Target, an addiction module component: MSDELVAELEQIQAAYKAAVEAWIVAIKEEEALVSTAPKSIEDIDKWEDAHFREDDARNKVIELKQQYEDGLREKFFNF

Starting antibody Fv: VH: QVQLQESGPGLVKPSQTLSLTCSFSGFSLSADYNRLGWIRQPSGKGLEWLAHIGSFGAKDYNPSLKSRLTISKDTSKNQVSLKITSVTAADTAVYFCAHRKAGLHYFDYWGQGTLVTVSS VL: DIQMTQSTSSLSASVGDRVTITCRASQSVLKFLNWYQQKPGKAVKLLIYYNNRLQSGVPSRFSGSGSGTDYTLTISSLQQEDFATYFCQQTLVDPTTFGQGTKLEIK

The predicted pose of the binder on its target:
Amino acid sequence: MSDELVAELEQIQAAYKAAVEAWIVAIKEEEALVSTAPKSIEDIDKWEDAHFREDDARNKVIELKQQYEDGLREKFFNF
Amino acid sequence: QVQLQESGPGLVKPSQTLSLTCSFSGFSLSADYNRLGWIRQPSGKGLEWLAHIGSFGAKDYNPSLKSRLTISKDTSKNQVSLKITSVTAADTAVYFCAHRKAGLHYFDYWGQGTLVTVSS
Amino acid sequence: DIQMTQSTSSLSASVGDRVTITCRASQSVLKFLNWYQQKPGKAVKLLIYYNNRLQSGVPSRFSGSGSGTDYTLTISSLQQEDFATYFCQQTLVDPTTFGQGTKLEIK
């Protein structure tokens, strides 16, 4: 039982790290588009889409962090 | 209130191109962070995600089908279209369009689906 | 791709029964798991997202649980309107994938 919770916490931690790395990539892609003066509607749309993708990545990180914190509470505090 | 309605040809011959249209209301695909996607269900089988198009034109395709799929939108008509080239009997399915909000990883609104049969 | 398997394709039950529908992933999906309800001729309806969060307007008799590879949808007291097909979906790994469905029928 506690060994299963520890294994699950390790899986969540690994997925969290991967999600953070993907989020960093999305942030850099959005930032790169903002650093270039827009020349067309297509350029503006690319920037807005990059923000959408950054938001998707950020929310996955948030959900994994919540799962990890809930798992830590269960393991150490039984909440 | 979000509403989605699929329309399609009903019957398509093998090797032809299947064209589907989703008409929508209750959200924007030009100013808000929304995505509209296509999911299909072959008879007696599970659902298969095909593609999304976002408010700002970003397109995502199922890698297993990407070479045959084209998704596009016409925001003036509140429509999204999907084309599937070189169809076979394996493409016979009910086709659904479905809505997804920015940042969320689930389809909160779906259409009723449209049956497409590929038969000679 | 992550394969989602609903081992029971059809399940018979009576009004008032407690019903459990299962879904298994080919690898852990870390509670990135949604449940949908499908009735013939009607739009598919989202019931549960992120494993155990109830969508607005969905009756509280529906609940989701599970972890790792094994997930369940529970209907605590089956109602006449609950006879439908139920699908799971994983959203941890792209492309998103769905189970083949479990049809819940009147006994």

The site is helical and largely acidic. The heavy chain meets a stretch where target H51 and F52 lie among D45, E48, D49 and D56, and its CDR-H3 reaches target N59 and K60. The light chain covers target K60, E63, L64 and Q67, along with I12.

All structures and binding effects described here come from computation, and none has been measured. Residues are numbered sequentially along each chain, without an antibody numbering scheme. Each variant is made from the best design so far, called the template.

The first variant is heavy F56→Y + light S28→G + light L92→I. Heavy F56 in CDR-H2 rests against target D45 and E48, light S28 in CDR-L1 grazes target Q11, and light L92 in CDR-L3 makes a backbone hydrogen bond to target K60. Computed binding goes down, and the starting design remains the template. No reliable pose emerges, so contacts cannot explain the loss.

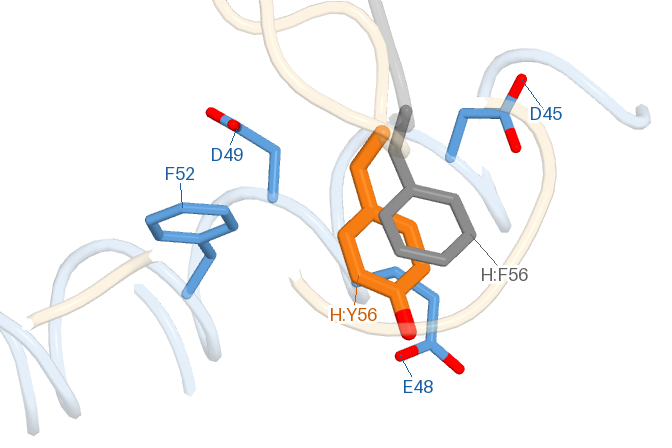
Heavy F56→Y is laid onto the template's pose near target D45, E48, D49 and F52, with the old side chain gray, the new one orange and target residues blue. Each close-up shows one of several predicted models, with close polar atoms joined by dashes; only those that persist from model to model count as bonds in the text.

In heavy K101→R + heavy H105→F + light Y50→L, the edits fall in CDR-H3 and CDR-L2. Heavy K101 has no stable contact, heavy H105 touches target D56 and K60 and hydrogen-bonds to the D56 backbone, and light Y50 lies against target E63. Computed binding goes up, and all three edits enter the template.

Heavy F105 now sits against target N59 and K60, heavy R101 brushes target F52, and light L50 keeps the E63 contact, while light T91 loses its backbone hydrogen bond to target K60. A phenyl ring may suit the hydrocarbon stem of that lysine better than a polar imidazole does, though no edit is tested alone.

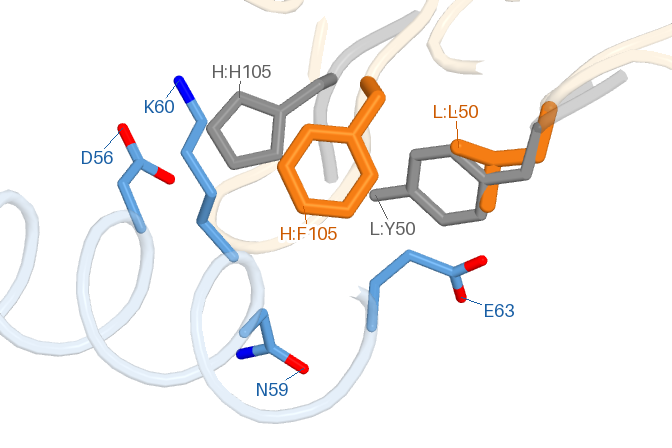
Heavy H105→F and light Y50→L are shown with target D56, N59, K60 and E63.

Heavy A58→T + light F32→Y alters a CDR-H2 residue touching target D49 and a CDR-L1 ring lying across target K60, E63 and L64. Computed binding goes down sharply, and the template stands. The variant cannot be placed with confidence. Both edits add bulk and a hydroxyl, which close-fitting positions may not accommodate.

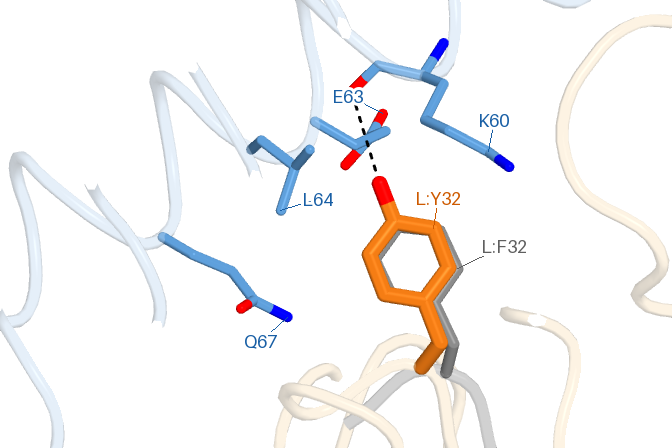
Light F32→Y is shown beside target K60, E63, L64 and Q67.

Next is light L30→R + light R53→F. Light L30 in CDR-L1 contacts target Q11, I12 and L64 and makes a backbone hydrogen bond to Q67, while light R53 in CDR-L2 forms a salt bridge with target E63. Computed binding falls far below the template's, so neither edit is kept. The pose is uncertain, but placing a charge at a hydrophobic patch and removing a salt bridge are both plausible costs.

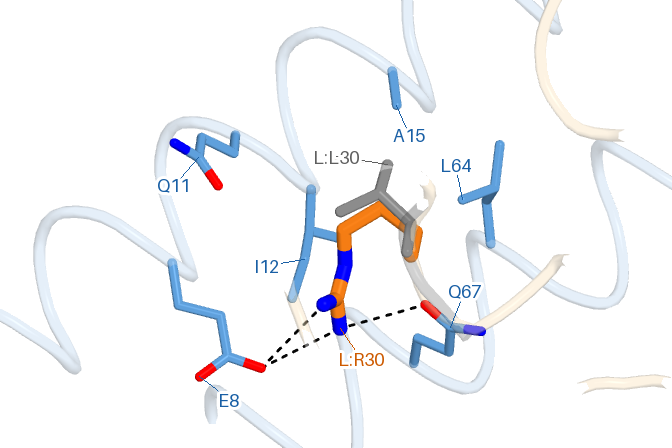
Light L30→R appears among target E8, Q11, I12, A15, L64 and Q67.

Light F32→S + light L92→V replaces the ring over target K60, E63 and L64 and the leucine with a backbone bond to K60. Computed binding goes down, leaving the template unchanged. No dependable pose is found. Serine probably covers too little of the surface under the ring, although valine could also disturb CDR-L3.

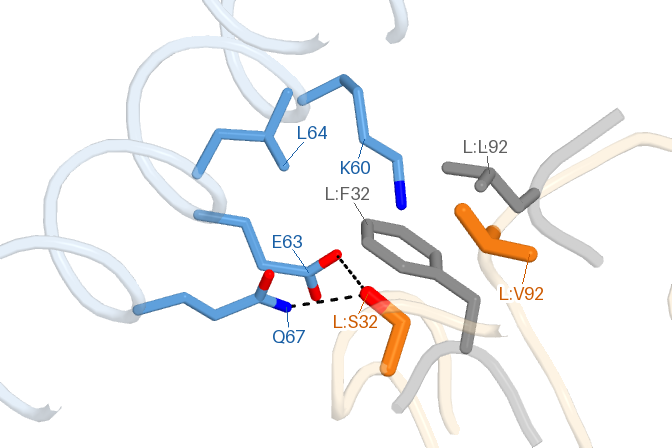
Light F32→S and light L92→V are drawn with target K60, E63, L64 and Q67.

Heavy G103→N + light T91→W enlarges a CDR-H3 glycine whose backbone bonds to target D56 and a CDR-L3 threonine that skims target K60. Computed binding holds about level, and the edits are not carried forward.

Heavy N103 keeps the D56 bond and adds hydrogen bonds to target D55 and N59, and light W91 makes a backbone bond to target K60. Elsewhere, heavy Y33 loses its hydrogen bond to target E48 and its contact with H51, so gains and losses may cancel.

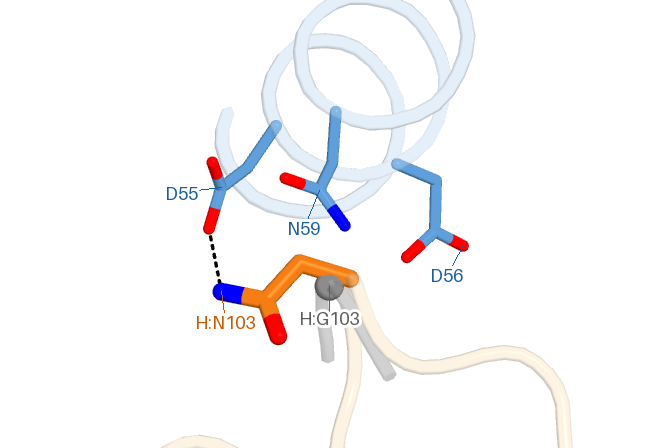
Heavy G103→N is shown with target D55, D56 and N59.

Heavy G103→L + light L92→G edits residues that make backbone hydrogen bonds to target D56 and K60, respectively. Computed binding drops steeply, and the template is retained. With no trustworthy pose, the cause is open: leucine may be ill suited to the polar surroundings that accommodate asparagine, or glycine may loosen CDR-L3.

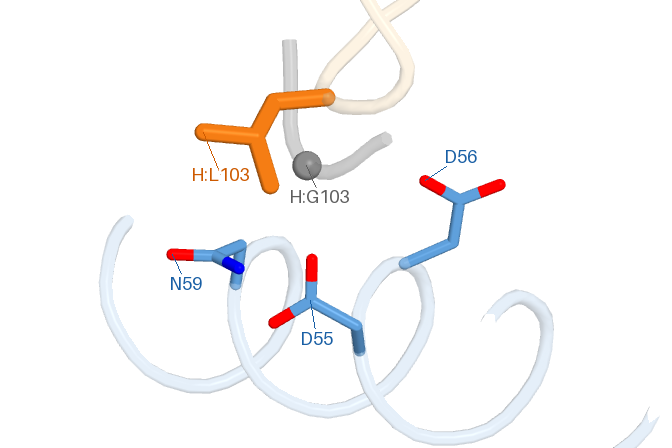
Heavy G103→L appears beside target D55, D56 and N59.

In heavy R35→Q + heavy F105→V, the CDR-H1 arginine being replaced touches target F52 and sits near the like charge of target R53, and the phenylalanine contacts target N59 and K60. Computed binding goes down by a wide margin, and both edits are dropped. The pose is unresolved. Any relief of charge repulsion is presumably outweighed by the contact that shorter side chains give up.

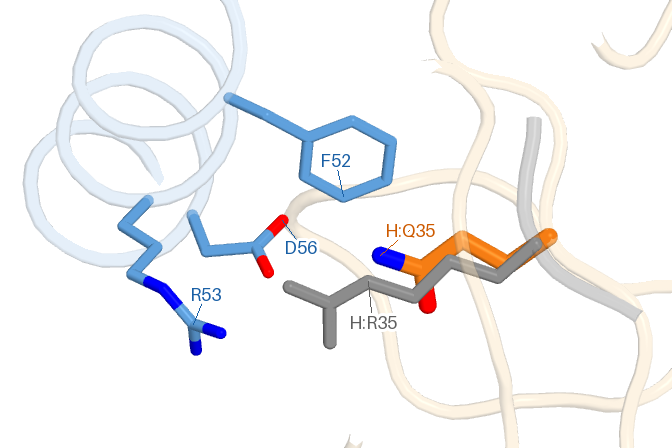
Heavy R35→Q is overlaid on the template's pose with target F52, R53 and D56.

Heavy Y33→E + heavy R35→D + light R53→K follows. Heavy Y33 in CDR-H1 hydrogen-bonds to target E48 and touches H51 and F52, heavy R35 also meets target F52, and light R53 pairs with target E63. Computed binding goes down, and the template stays. No clear pose results, but the new carboxylates may be repelled by this acidic surface.

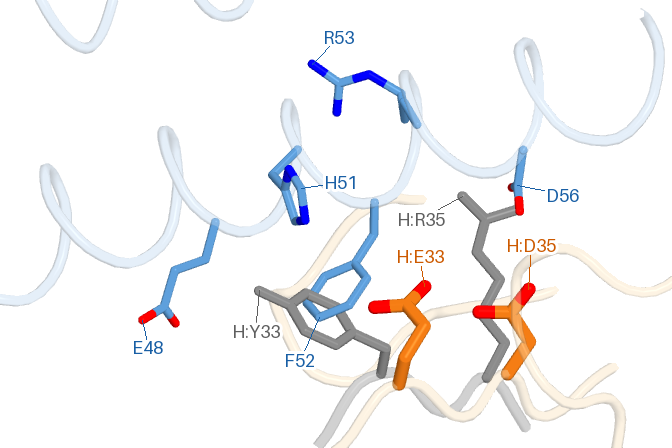
Heavy Y33→E and heavy R35→D are shown with target E48, H51, F52, R53 and D56.

Heavy A102→V + light F32→R changes a CDR-H3 alanine set against target F52 and D55, and the ring over target K60, E63 and L64. The result is a large fall in computed binding, and neither edit is kept. The model settles on no firm pose. Arginine may be repelled by target K60, and valine may crowd the alanine's niche.

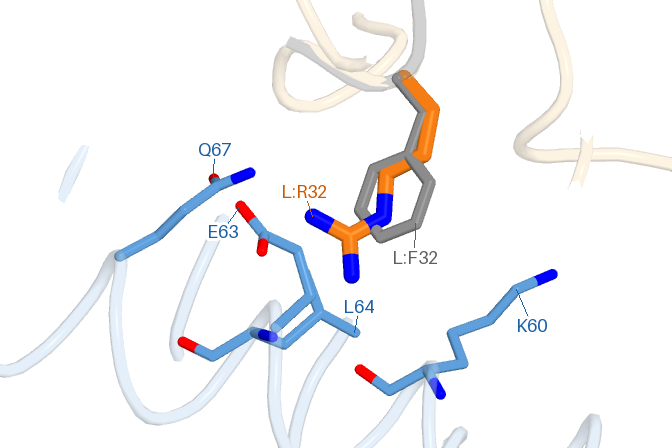
Light F32→R is laid onto the template's pose beside target K60, E63, L64 and Q67.

Heavy D32→F + heavy S55→F puts aromatic rings at CDR-H1 and CDR-H2 positions that have no lasting contact with the target. Computed binding goes up, and this variant becomes the template.

Heavy F32 lies against target W47 and E48. Heavy F55 and F56 make backbone hydrogen bonds to target E48, and heavy F56 reaches target I44, while heavy Y33 gives up its E48 bond and close contact with target F52. The gain plausibly reflects new nonpolar contact and the removal of an acid near an acidic surface, but the two edits cannot be separated.

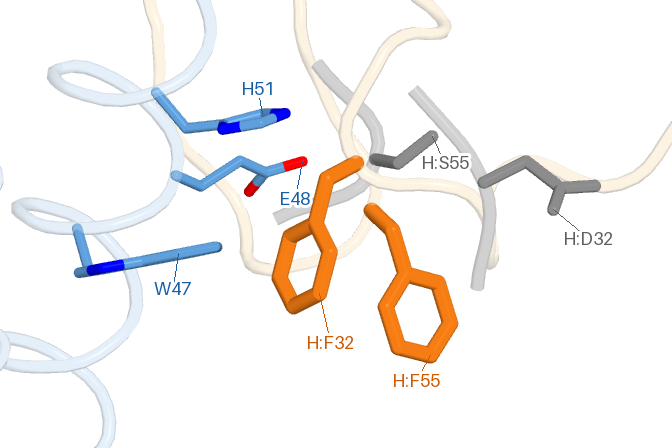
Heavy D32→F and heavy S55→F are shown with target W47, E48 and H51, the old binder laid onto the new pose.

Heavy G103→N + light L30→T + light T91→E spans three loops. Heavy G103 bonds through its backbone to target D56, light L30 touches target Q11 and I12 with a backbone bond to Q67, and light T91 grazes target K60. Computed binding goes down, so the template is unchanged.

Both backbone bonds persist and light E91 adds one to target K60, but light T30 loses target Q11. Contacts also shift along the heavy chain, where R35 leaves target F52 and F55 loses its bond to target E48. These losses may outweigh the contacts gained.

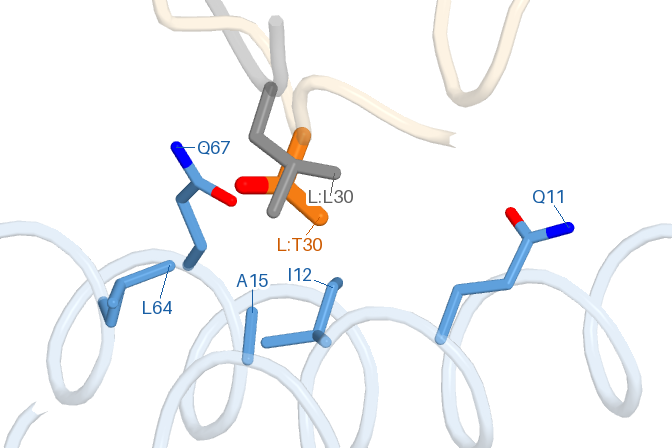
Light L30→T is drawn with target Q11, I12, A15, L64 and Q67.

Heavy G57→Y + heavy F105→E + light F32→K replaces a CDR-H2 glycine in faint contact with target D45 and E48, along with both rings that touch target K60. Computed binding goes down sharply, and the edits are discarded. The binder has no reliable placement. Charged side chains probably substitute poorly for the rings, and tyrosine may not fit the glycine's space.

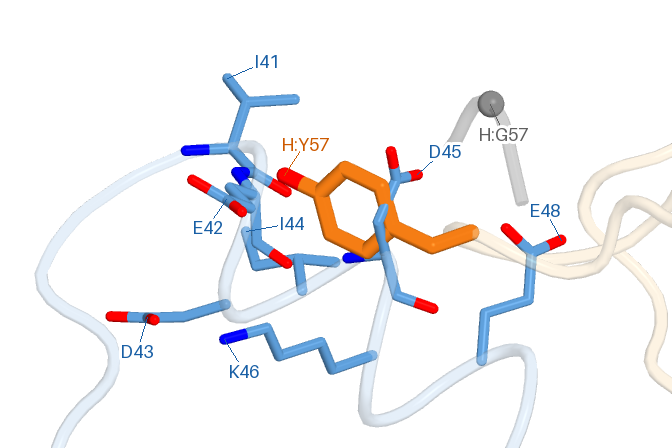
Heavy G57→Y is overlaid on the template's pose near target residues including I44, D45 and E48.

Heavy F32→W + heavy Y33→L edits neighbors in CDR-H1, the first resting on target W47 and E48 and the second now only brushing target F52. Computed binding goes up, and both edits join the template.

Heavy W32 spans target I44, W47, E48 and H51, and heavy L33 contacts target H51 and D55. The larger indole probably covers more of the helix face, while leucine may fit where tyrosine was contributing little. Either or both could account for the gain.

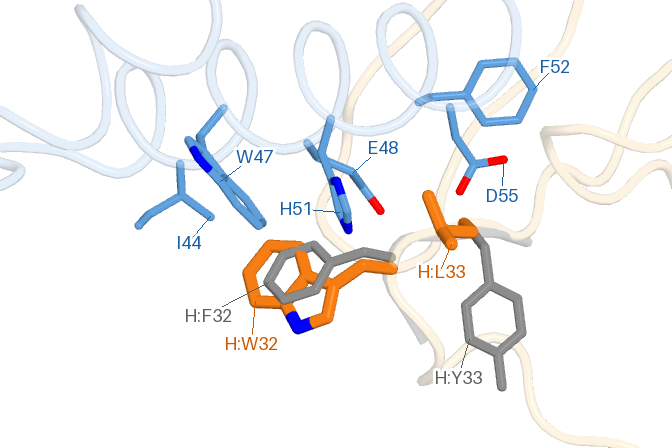
Heavy F32→W and heavy Y33→L appear with target I44, W47, E48, H51, F52 and D55.

In heavy R100→E + light R53→S, the CDR-H3 arginine touches target F52 and forms a salt bridge with D56, and the CDR-L2 arginine pairs with target E63. Computed binding falls steeply, and the template holds. No credible pose is obtained. The likely cost is the removal of both salt bridges, with a glutamate now near target D56.

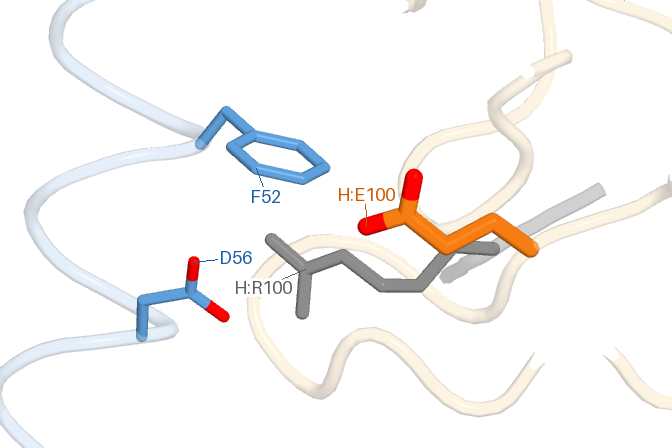
Heavy R100→E is laid onto the template's pose with target F52 and D56.

Heavy L33→I + heavy F105→L + light L92→N changes the leucine on target H51 and D55, the ring on target N59 and K60, and the leucine with a backbone bond to K60. Computed binding goes down by a large amount, and the edits are not kept.

Heavy I33 only grazes target F52, heavy L105 makes no stable contact, and heavy W32 comes away from target I44 and W47. Light N92 adds a hydrogen bond to target K60, which apparently cannot make up for the lost packing. Side-chain shape seems to matter here as well as hydrophobicity.

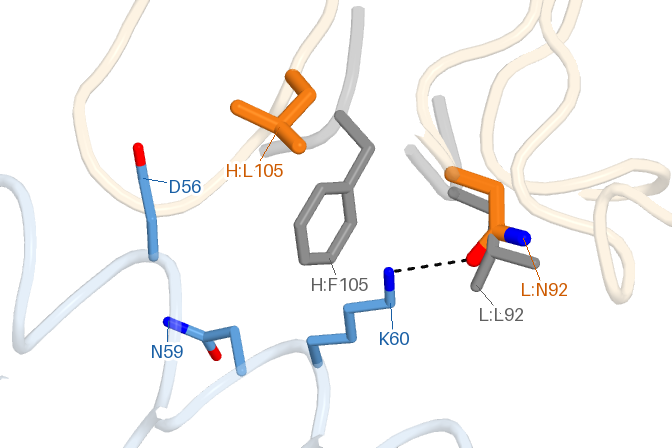
Heavy F105→L and light L92→N are shown with target D56, N59 and K60.

The best design overall carries heavy D32→W + heavy Y33→L + heavy S55→F + heavy K101→R + heavy H105→F + light Y50→L. Its computed binding is far above that of the starting Fv, and its interface is predicted with moderate confidence.

Final Fv: VH: QVQLQESGPGLVKPSQTLSLTCSFSGFSLSAWLNRLGWIRQPSGKGLEWLAHIGFFGAKDYNPSLKSRLTISKDTSKNQVSLKITSVTAADTAVYFCAHRRAGLFYFDYWGQGTLVTVSS VL: DIQMTQSTSSLSASVGDRVTITCRASQSVLKFLNWYQQKPGKAVKLLIYLNNRLQSGVPSRFSGSGSGTDYTLTISSLQQEDFATYFCQQTLVDPTTFGQGTKLEIK

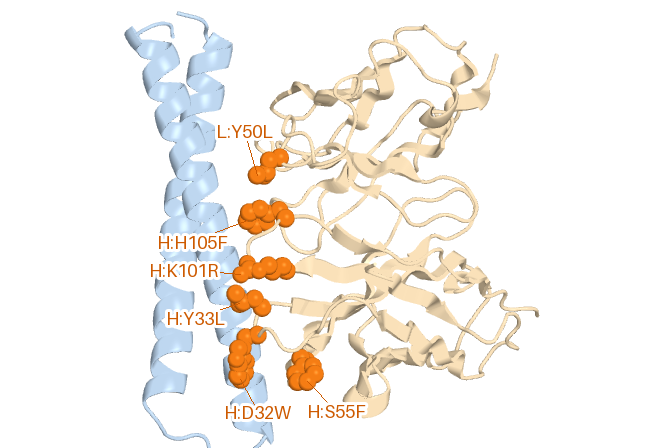
The whole final complex is shown with the target pale blue, the binder pale orange and the side chains that differ from the start as orange spheres.

The predictions favor a binder that lays aromatic and aliphatic side chains along this helical surface and meets its acids with arginine. On the heavy chain, that means a large aromatic at 32 over target I44, W47, E48 and H51, leucine at 33 against target H51 and D55, and phenylalanines at 56 and 105 against target I44 and K60, respectively. On the light chain, it means leucine at 30 by target I12 and phenylalanine at 32 across target K60, E63 and L64.

Heavy R35, heavy R100 and light R53 supply salt bridges to target E48, D56 and E63, respectively. Backbone hydrogen bonds tie heavy 55 to 58 to target E48, heavy G103 to target D56, and light L92 to target K60.

Because edits are always combined, the evidence on any single position is indirect. With that limit, the predictions favor avoiding new acids opposite the target's acids, loss of the bridging arginines, smaller or charged replacements for heavy F105, and polar or charged ones for light L30 and F32. They do not reward extra hydrogen bonds that come at the expense of packing.